Reading a nanobody interface through its mutants

The target is an archaeal DUF3795 domain-containing protein: MAEAIAYCGLDCSKCDAFIATQTEDLERMEQIAERWTRELGAQFTAQDTVCGGCLSSRISGWCQRICLIRPCAEKRGVETCAHCSDYQCEKLERFLSDEPKAREYLEATKKSLLDTN

The starting nanobody is: QVQLQESGGGLVQAGGSLRLSCAASGYTSSIYAVGWYRQAPGKEREFVAAINIYGGTNYADSVKGRFTISRDNAKNTVYLQMNSLKPEDTAVYYCAATSIFSIERKYWGQGTQVTVSS

Structure prediction before any mutation:
Amino acid sequence: MAEAIAYCGLDCSKCDAFIATQTEDLERMEQIAERWTRELGAQFTAQDTVCGGCLSSRISGWCQRICLIRPCAEKRGVETCAHCSDYQCEKLERFLSDEPKAREYLEATKKSLLDTN
Amino acid sequence: QVQLQESGGGLVQAGGSLRLSCAASGYTSSIYAVGWYRQAPGKEREFVAAINIYGGTNYADSVKGRFTISRDNAKNTVYLQMNSLKPEDTAVYYCAATSIFSIERKYWGQGTQVTVSS
């Protein structure tokens, strides 16, 4: 699988919806939609599970309707949250408190940006 | 971190009722949905009911009309009202919270035993 890191540092290549999309696995998309519908108290279709990654033009219904980070990063035009002047804002820090690999990625990105001066 | 604690399990006769509680602590603003799951000995864990932060709900077919999930936002607690209990409802009941930041991130409680005698 090609590397696919989200604005927030999350590895999309490990996401079930991204994997199902990349492998064109229609049965898996149906299974994901049933699970999301059941567990999230809302209706999702197999089409809602199609996701080309956080940075792509085609994102899942979860990313479109629920995620708080992607809309912010997109509106600000940053490459990742590490590129934002408000890096470590409250919503990002709440997410990263449970996602140490995403934090590690963003910290490494920030260090790389500072080293280019 | 989000931590969940279930309570309210116990022994009840068939036809009886119990109310389970799932109390959340920590970064509770990170929760999008809370669900109840159950696991009987020798069986796979199965979905029971879920409620999201907007009040949307879903139920497993086997419990529709008998179980009601609800949320008290002031107490950060989700309830499962279980009526018309059957011996088949006997299981360890777990609550789980889905993160608002990552659909694949779940926080699990330790479980509470519900036993329904005939």
């Amino acid at each position: 699988m090609a590397e696919a890191i989200a604005y927030c540092g999350l590895d999309c290549s490990k996401c079930d919806a991204f994997i199902a999309t990349q492998t064109e696995d229609l049965e898996r998309m149906e299974q994901i939609a049933e699970r999301w519908t059941r567990e999230l108290g809302a209706q999702f279709t197999a089409q809602d599970t199609v996701c080309g990654g956080c940075l792509s033009s085609r994102i899942s219904g979860w990313c479109q309707r629920i995620c708080l980070i992607r809309p912010c990063a997109e509106k600000r035009g940053v490459e990742t949250c590490a590129h934002c002047s408000d890096y470590q804002c409250e919503k990002l820090e709440r997410f990263l408190s449970d996602e140490p690999k995403a934090r590690e990625y963003l910290e490494a990105t920030k260090k790389s940006l500072l080293d280019t001066n | 971190q989000v931590q969940l604690q279930e309570s309210g399990g116990g022994l009840v006769q068939a036809g009886g009722s119990l109310r389970l509680s799932c109390a959340a602590s920590g970064y509770t603003s990170s929760i999008y949905a809370v669900g109840w799951y159950r696991q009987a000995p020798g069986k796979e864990r199965e979905f029971v009911a879920a409620i999201n932060i907007y009040g949307g709900t879903n139920y497993a077919d086997s419990v529709k009309g008998r179980f009601t999930i609800s949320r008290d936002n002031a107490k950060n607690t989700v309830y499962l009202q279980m009526n018309s209990l059957k011996p088949e409802d006997t299981a360890v009941y777990y609550c789980a919270a889905t993160s608002i930041f990552s659909i694949e991130r779940k926080y699990w409680g330790q479980g509470t035993q519900v036993t329904v005698s005939s």

The site is largely helical. On the target, Leu40, Trp62, Ile66, Leu68, Ile69 and Phe95 offer hydrophobic surface, bordered by acidic Glu39, Asp98 and Glu99 and basic Arg35, Arg38 and Arg94. All structures and binding effects here are computed, not measured.

Numbering is sequential along each chain rather than by an antibody scheme. Mutated residues are always the nanobody's, and the partners they touch are the target's. Each mutant is made from the baseline, the best design so far, and compared with it.

Tyr27 rests on target Arg94, Asn52 hydrogen-bonds to the backbone of Leu40 and Gly41, and Asn58 contacts Thr37 and Arg38. Do glycines in place of Tyr27 and Asn52, with aspartate in place of Asn58, affect binding at all?

Prediction: Yes, they weaken it greatly. No reliable bound structure emerges, perhaps because three contacts are disturbed at once.

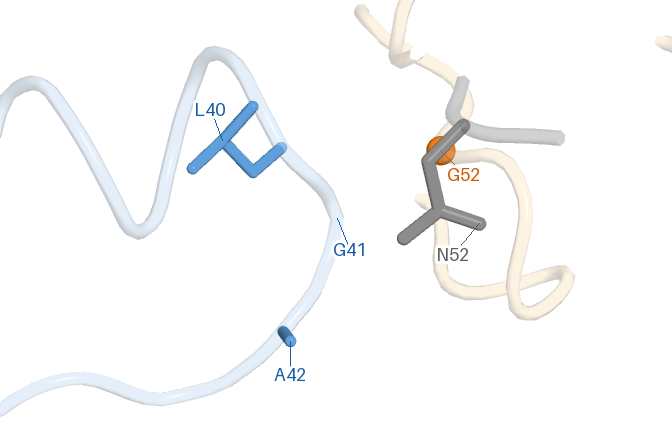
Glycine in place of Asn52 near target Leu40 and Gly41, with old side chains gray, new ones orange and target residues blue. Here and below, any dashes link polar atoms that lie close in one sampled model; the description keeps to bonds found in a majority of the models.

Ser102 grazes target Leu10, Trp62 and Glu99, while Tyr107 hydrogen-bonds to Asp98. With asparagine in place of Ser102 and tryptophan in place of Tyr107, which binds more tightly, mutant or baseline?

Prediction: The mutant, which becomes the baseline. Trp107 keeps the Asp98 bond, while the longer Asn102 reaches Leu10 and hydrogen-bonds to Glu99, a plausible source of the gain.

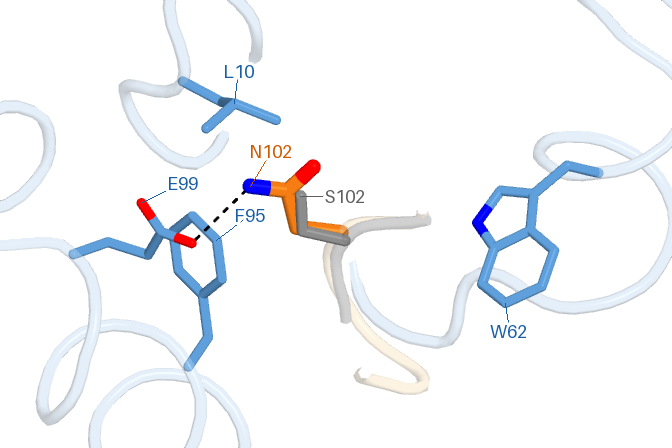
Asparagine in place of Ser102, near target Leu10 and Glu99.

In the CDR3 loop, Ile100 lies against target Ile66, and Ile103 against Trp36, Leu40 and Trp62. Do leucine in place of Ile100 and proline in place of Ile103 bring stronger binding?

Prediction: No, binding weakens sharply. Leu100 hardly reaches the target and Pro103 loses Leu40, suggesting a looser hydrophobic fit.

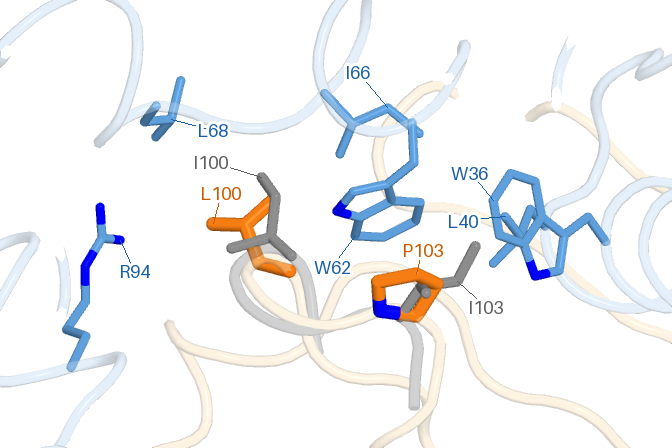
Leucine at 100 and proline at 103, near target Trp62 and Ile66.

Lys106 forms a salt bridge with target Glu39. Take leucine in place of Ile100 and proline in place of Ile103 again, adding tyrosine in place of Lys106. Gain or loss?

Prediction: Seemingly a gain, and all three are carried forward. Leu100 meets Leu68, Pro103 sits on Trp62, and Tyr106 both hydrogen-bonds to Glu39 and lies against it. Only the tyrosine separates this mutant from the previous one, so it makes the difference here. A neutral ring may suit a spot where Glu39 neighbors positive Arg35.

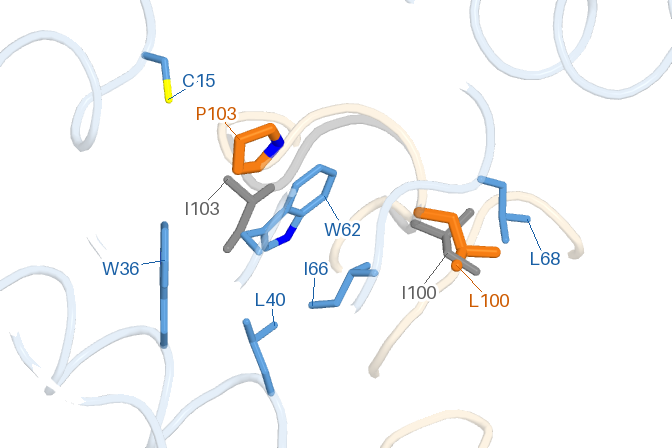
Leucine at 100 and proline at 103, near target Trp62 and Leu68.

Tyr27 now touches target Arg94 and Ser97, and Arg105 bonds to the Asp98 backbone and pairs with Glu99. With phenylalanine in place of Tyr27 and aspartate in place of Arg105, is binding up, down or flat?

Prediction: Far down, with no dependable pose. An acid facing two target acids is the likelier cause.

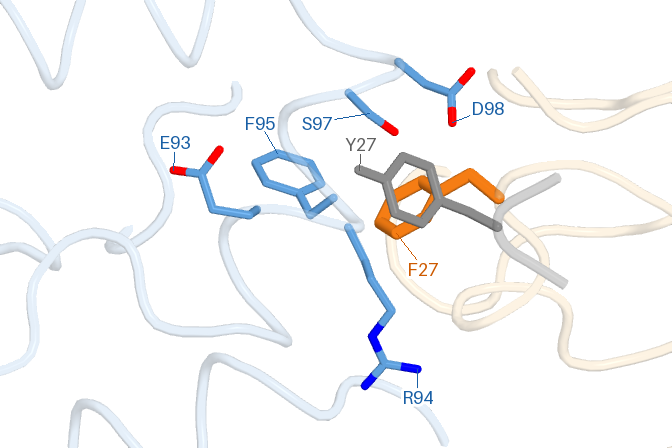
Phenylalanine in place of Tyr27, overlaid on the baseline pose near target Arg94 and Ser97.

Tyr32 covers target Leu40 and Ile66, Ala33 brushes Glu39 and Leu40, and Asn102 holds Leu10 and Glu99. Would histidine in place of Tyr32, arginine in place of Ala33 and serine in place of Asn102 beat the baseline?

Prediction: Probably not; it falls far short, without a convincing pose. Arginine may be too bulky for an alanine's space.

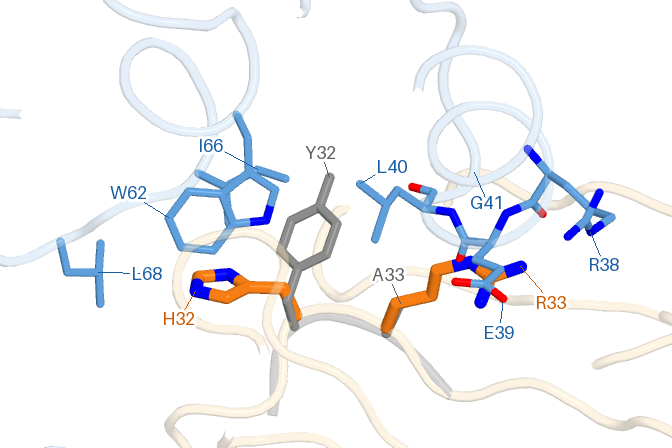
Histidine at 32 and arginine at 33, overlaid on the baseline pose near target Glu39 and Leu40.

Ser29 hydrogen-bonds to target Arg94, Thr98 touches Leu40, and Pro103 touches Trp62. Do asparagine in place of Ser29, valine in place of Thr98 and isoleucine in place of Pro103 change binding?

Prediction: Yes, they weaken it. Those contacts survive and Ile103 adds Trp36 and Leu40, although the nanobody's Tyr106 lies less closely against Glu39. The contacts offer no clear explanation.

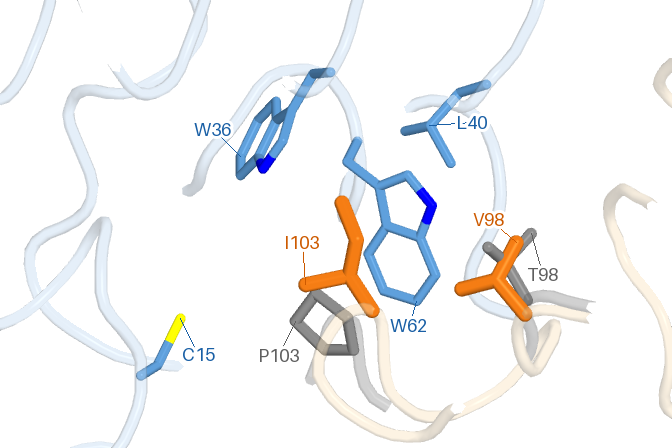
Isoleucine at 103 and valine at 98, near target Leu40 and Trp62.

Ala50 touches target Glu39, Leu100 touches Leu68, and Asn102 bonds to Glu99. Given proline in place of Ala50, isoleucine in place of Leu100 and arginine in place of Asn102, which design binds more tightly?

Prediction: The baseline, by far. Arg102 gains a salt bridge to Glu99, but neighboring Phe101 loses target Leu68. The loop may be displaced, or proline may strain its strand.

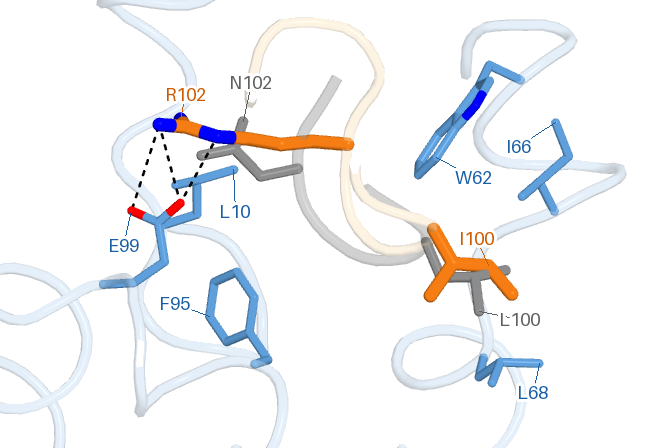
Arginine at 102 and isoleucine at 100, near target Glu99 and Leu68.

Ser99 skims target Trp62 and Ile66, Tyr106 bonds to Glu39, and Trp107 to Asp98. Do threonine in place of Ser99, lysine in place of Tyr106 and tyrosine in place of Trp107 strengthen binding?

Prediction: No, it weakens greatly. Thr99 and Tyr107 match the old contacts, while Lys106 trades ring packing for a salt bridge. That fits the earlier preference for tyrosine at 106.

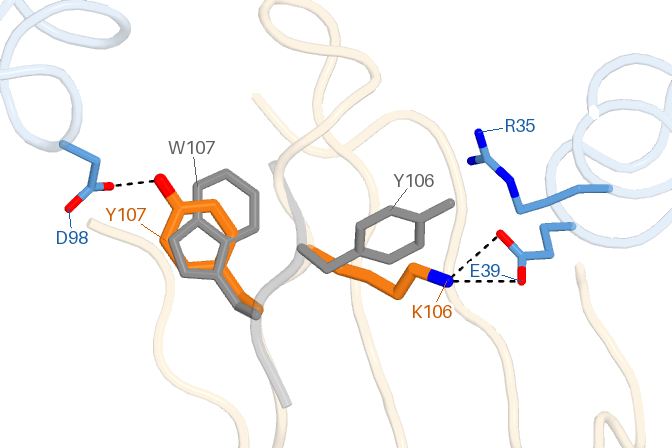
Lysine at 106 and tyrosine at 107, near target Glu39 and Asp98.

Tyr32 lies over target Leu40 and Ile66, and Ala33 only skirts Glu39 and Leu40. Are glycines in place of Tyr32 and Ala33 a gain or a loss?

Prediction: Seemingly a heavy loss. Gly32 makes no lasting contact, and the nanobody's Tyr37 and Ala50 no longer rest on Glu39. Removing the ring probably uncovers hydrophobic surface.

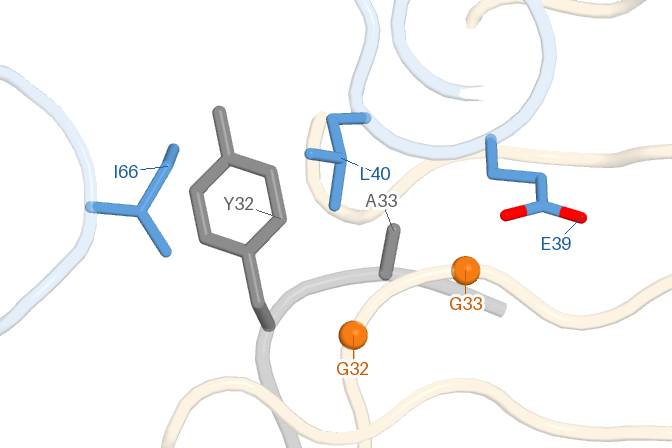
Glycines at 32 and 33, near target Leu40 and Ile66.

Tyr27 leans on target Arg94 and Ser97, and Leu100 on Leu68. With serine in place of Tyr27 and isoleucine in place of Leu100, is binding up, down or flat?

Prediction: Down. Ile100 keeps Leu68, but Ser27 scarcely reaches the target and the nanobody's Trp107 loses its bond to Asp98. The ring may steady this edge.

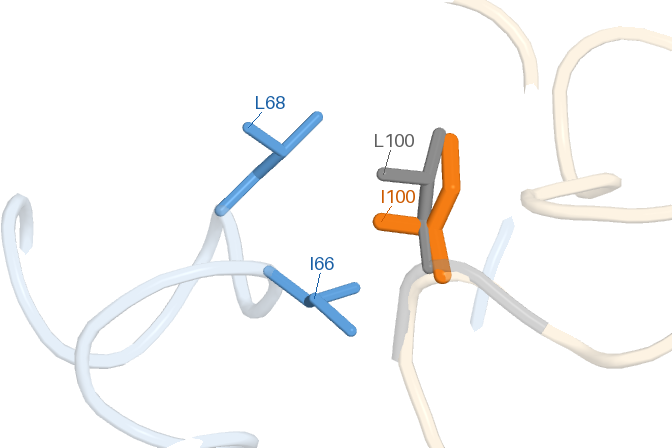
Isoleucine in place of Leu100, near target Ile66 and Leu68.

Asn58 sits against target Arg38, while Arg105 engages Asp98 and Glu99. Would glutamates in place of Asn58 and Arg105 outdo the baseline?

Prediction: Probably not; the mutant falls well short and finds no credible pose. Charge repulsion at 105 is again a reasonable suspect.

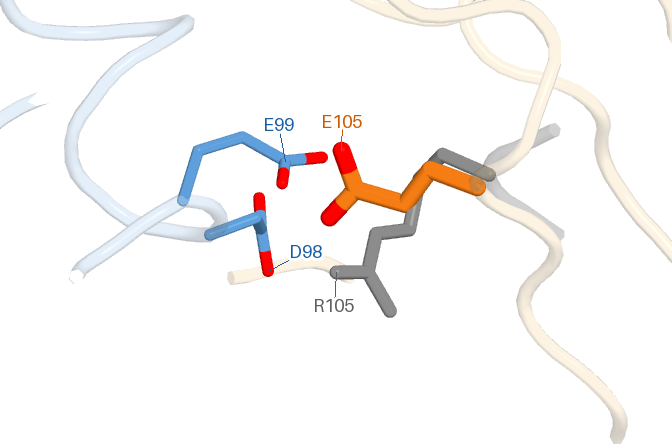
Glutamate in place of Arg105, overlaid on the baseline pose near target Asp98 and Glu99.

Ala33 lies just off target Glu39, Gly56 just off Gly41, and Leu100 on Leu68. Do serine in place of Ala33 and arginines in place of Gly56 and Leu100 do anything to binding?

Prediction: Yes, they strengthen it, giving a new baseline. Ser33 hydrogen-bonds to the Glu39 backbone, Arg56 reaches Gly41, and Arg100 keeps Leu68. The nanobody's Asn58 also bonds to the Arg38 backbone. Together these probably secure this stretch of target chain.

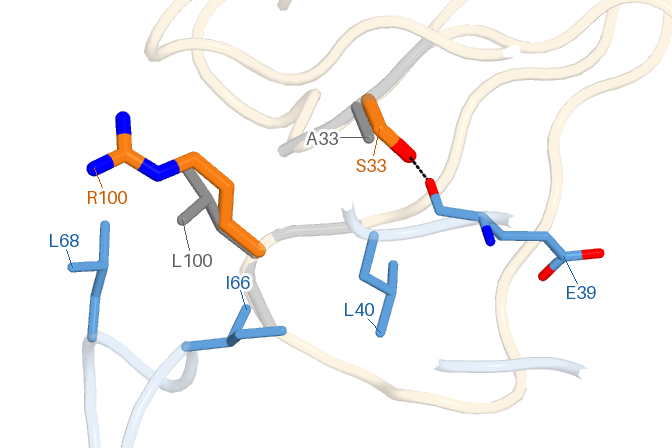
Arginine at 100 and serine at 33, near target Leu68 and Glu39.

Tyr27 contacts target Arg94 and Ser97, Asn102 contacts Leu10 and Glu99, and Pro103 contacts Trp62. With methionine in place of Tyr27 and arginines in place of Asn102 and Pro103, does mutant or baseline bind better?

Prediction: The baseline, by a wide margin. Met27 keeps only Arg94, while both arginines touch more of the target. Burying their charges among hydrophobic residues may cost more than it returns.

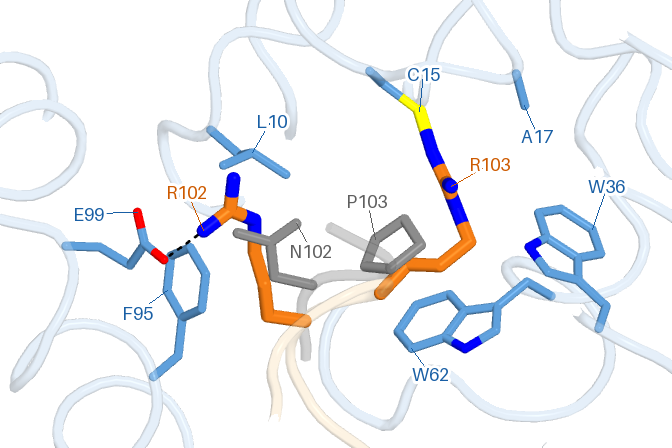
Arginines at 102 and 103, near target Trp62, Phe95 and Glu99.

Arg100 touches target Leu68, Asn102 bonds to Glu99, and Phe101 nestles among Leu68, Ile69, Lys91, Arg94 and Phe95. Do proline in place of Arg100, tyrosine in place of Phe101 and threonine in place of Asn102 improve binding?

Prediction: No, it drops steeply. Pro100 gains a backbone contact with Leu68, but Tyr101 loses Lys91 and Thr102 loses the Glu99 bond. The pocket may also resist a hydroxyl.

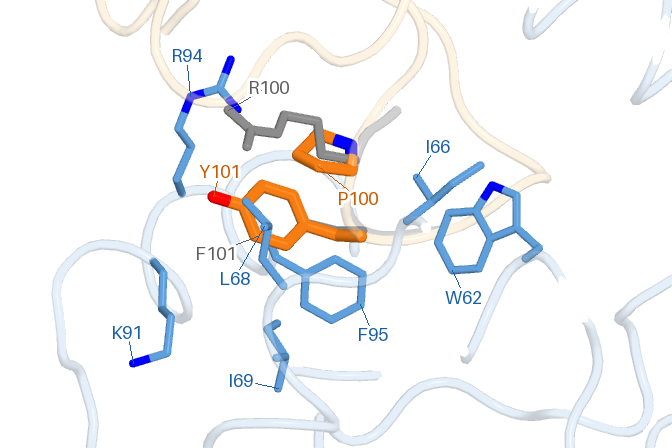
Tyrosine at 101 and proline at 100, near target Leu68, Ile69 and Phe95.

Ser29 bonds to target Arg94, Phe101 fills its pocket, and Tyr106 now bonds to both Arg35 and Glu39. Are tryptophan in place of Ser29, methionine in place of Phe101 and glutamate in place of Tyr106 a gain or a loss?

Prediction: Seemingly a large loss. Trp29 meets Leu68 and Lys91 instead of Arg94, which Met101 also loses. Glu106 sits near Glu39 and probably repels it.

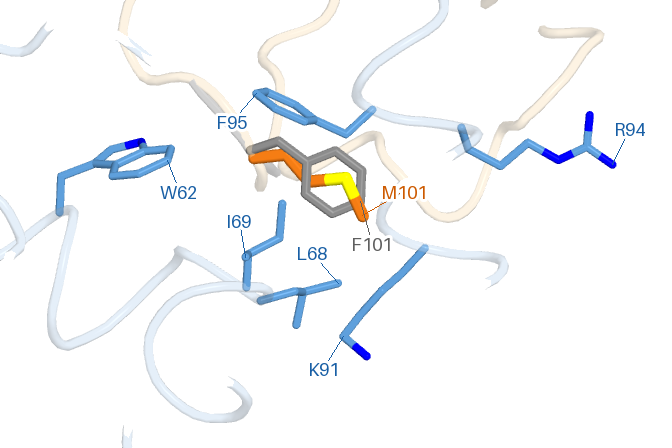
Methionine in place of Phe101, near target Leu68, Arg94 and Phe95.

In CDR2, Asn52 and Asn58 bond to the target backbone at Leu40 and Arg38. With tryptophan in place of Asn52 and glutamine in place of Asn58, is binding up, down or flat?

Prediction: Sharply down. Both bonds vanish, Trp52 rests on Gly41, and Gln58 makes little contact. Short amides seem to fit this backbone better.

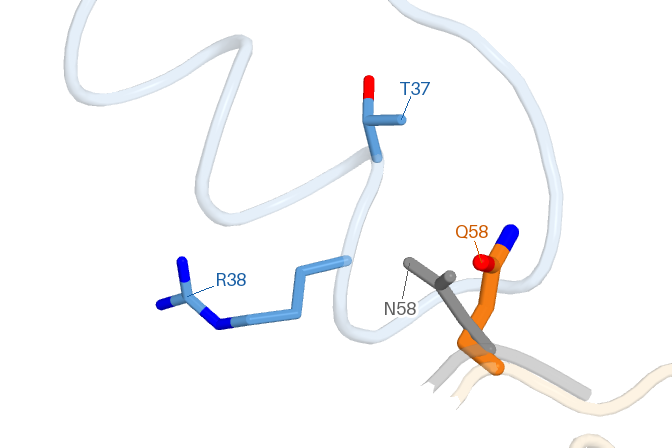
Glutamine in place of Asn58, near target Thr37 and Arg38.

Ser99 grazes target Trp62 and Ile66, and Asn102 holds Leu10 and Glu99. Would glycine in place of Ser99 and serine in place of Asn102 beat the baseline?

Prediction: Probably not; it falls short. Gly99 remains marginal, and Ser102 appears too short to bond to Glu99.

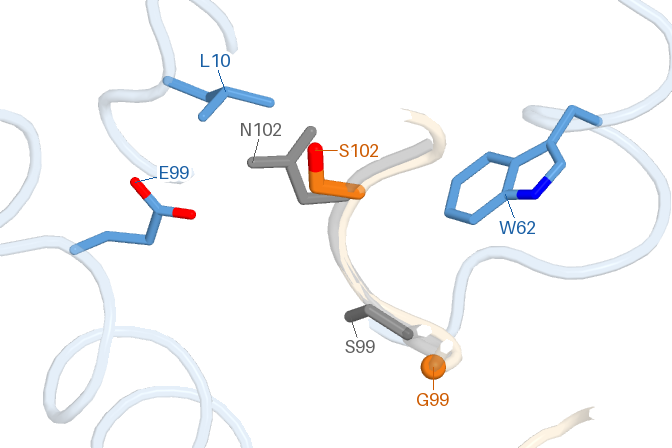
Serine at 102 and glycine at 99, near target Trp62 and Glu99.

Asn52 bonds to the target's Leu40 backbone, Phe101 occupies its pocket, and Glu104 touches Cys15 and bonds to the Asp16 backbone. Do phenylalanine in place of Asn52, methionine in place of Phe101 and leucine in place of Glu104 affect binding?

Prediction: Yes, they weaken it severely. Met101 keeps the same neighbors, while Phe52 spreads over Glu39 to Gly41 and Leu104 over Lys14 and Cys15. That packing apparently cannot replace the two hydrogen bonds.

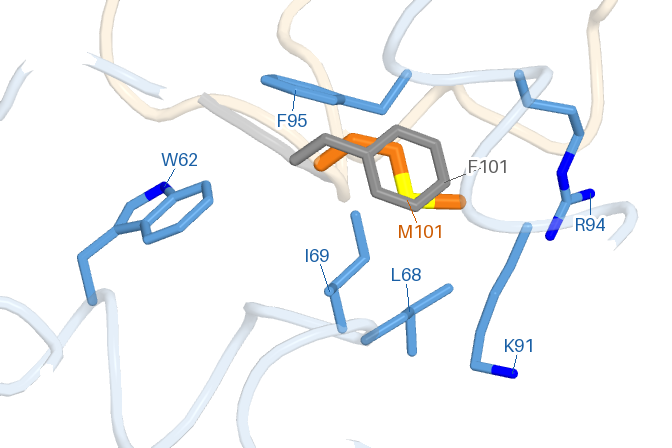
Methionine in place of Phe101, near target Ile69 and Phe95.

The best design carries Ser33, Arg56, Arg100, Asn102, Pro103, Tyr106 and Trp107. It has a confidently modelled interface and is predicted to bind far better than the start: QVQLQESGGGLVQAGGSLRLSCAASGYTSSIYSVGWYRQAPGKEREFVAAINIYGRTNYADSVKGRFTISRDNAKNTVYLQMNSLKPEDTAVYYCAATSRFNPERYWWGQGTQVTVSS

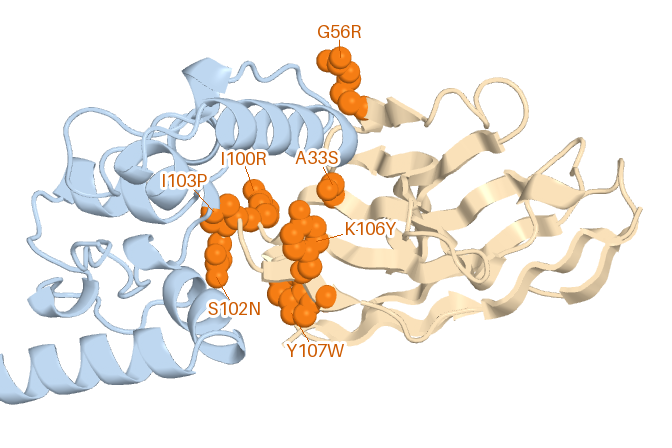
The final complex, target pale blue and nanobody pale orange, with side chains that differ from the start as orange spheres.

What does this target want? Because the mutations came in groups, most preferences are inferences. The predictions favor rings on its nonpolar surfaces: nanobody Phe101 among target Leu68, Ile69 and Phe95, Tyr32 over Leu40 and Ile66, and Tyr27 along Arg94. The target backbone from Arg38 to Leu40 suits small hydrogen-bonding side chains, namely Ser33, Asn52 and Asn58. Target Asp98 and Glu99 suit the donors Asn102, Arg105 and Trp107, while Glu39 suits Tyr106, at least with Pro103 in the loop.

The predictions disfavor designs with acids at nanobody positions 105 or 106, bulk at 33 or 52, arginine at 102 or 103, or rings removed from 27, 32 or 101. Extra contacts and salt bridges alone do not ensure better predicted binding.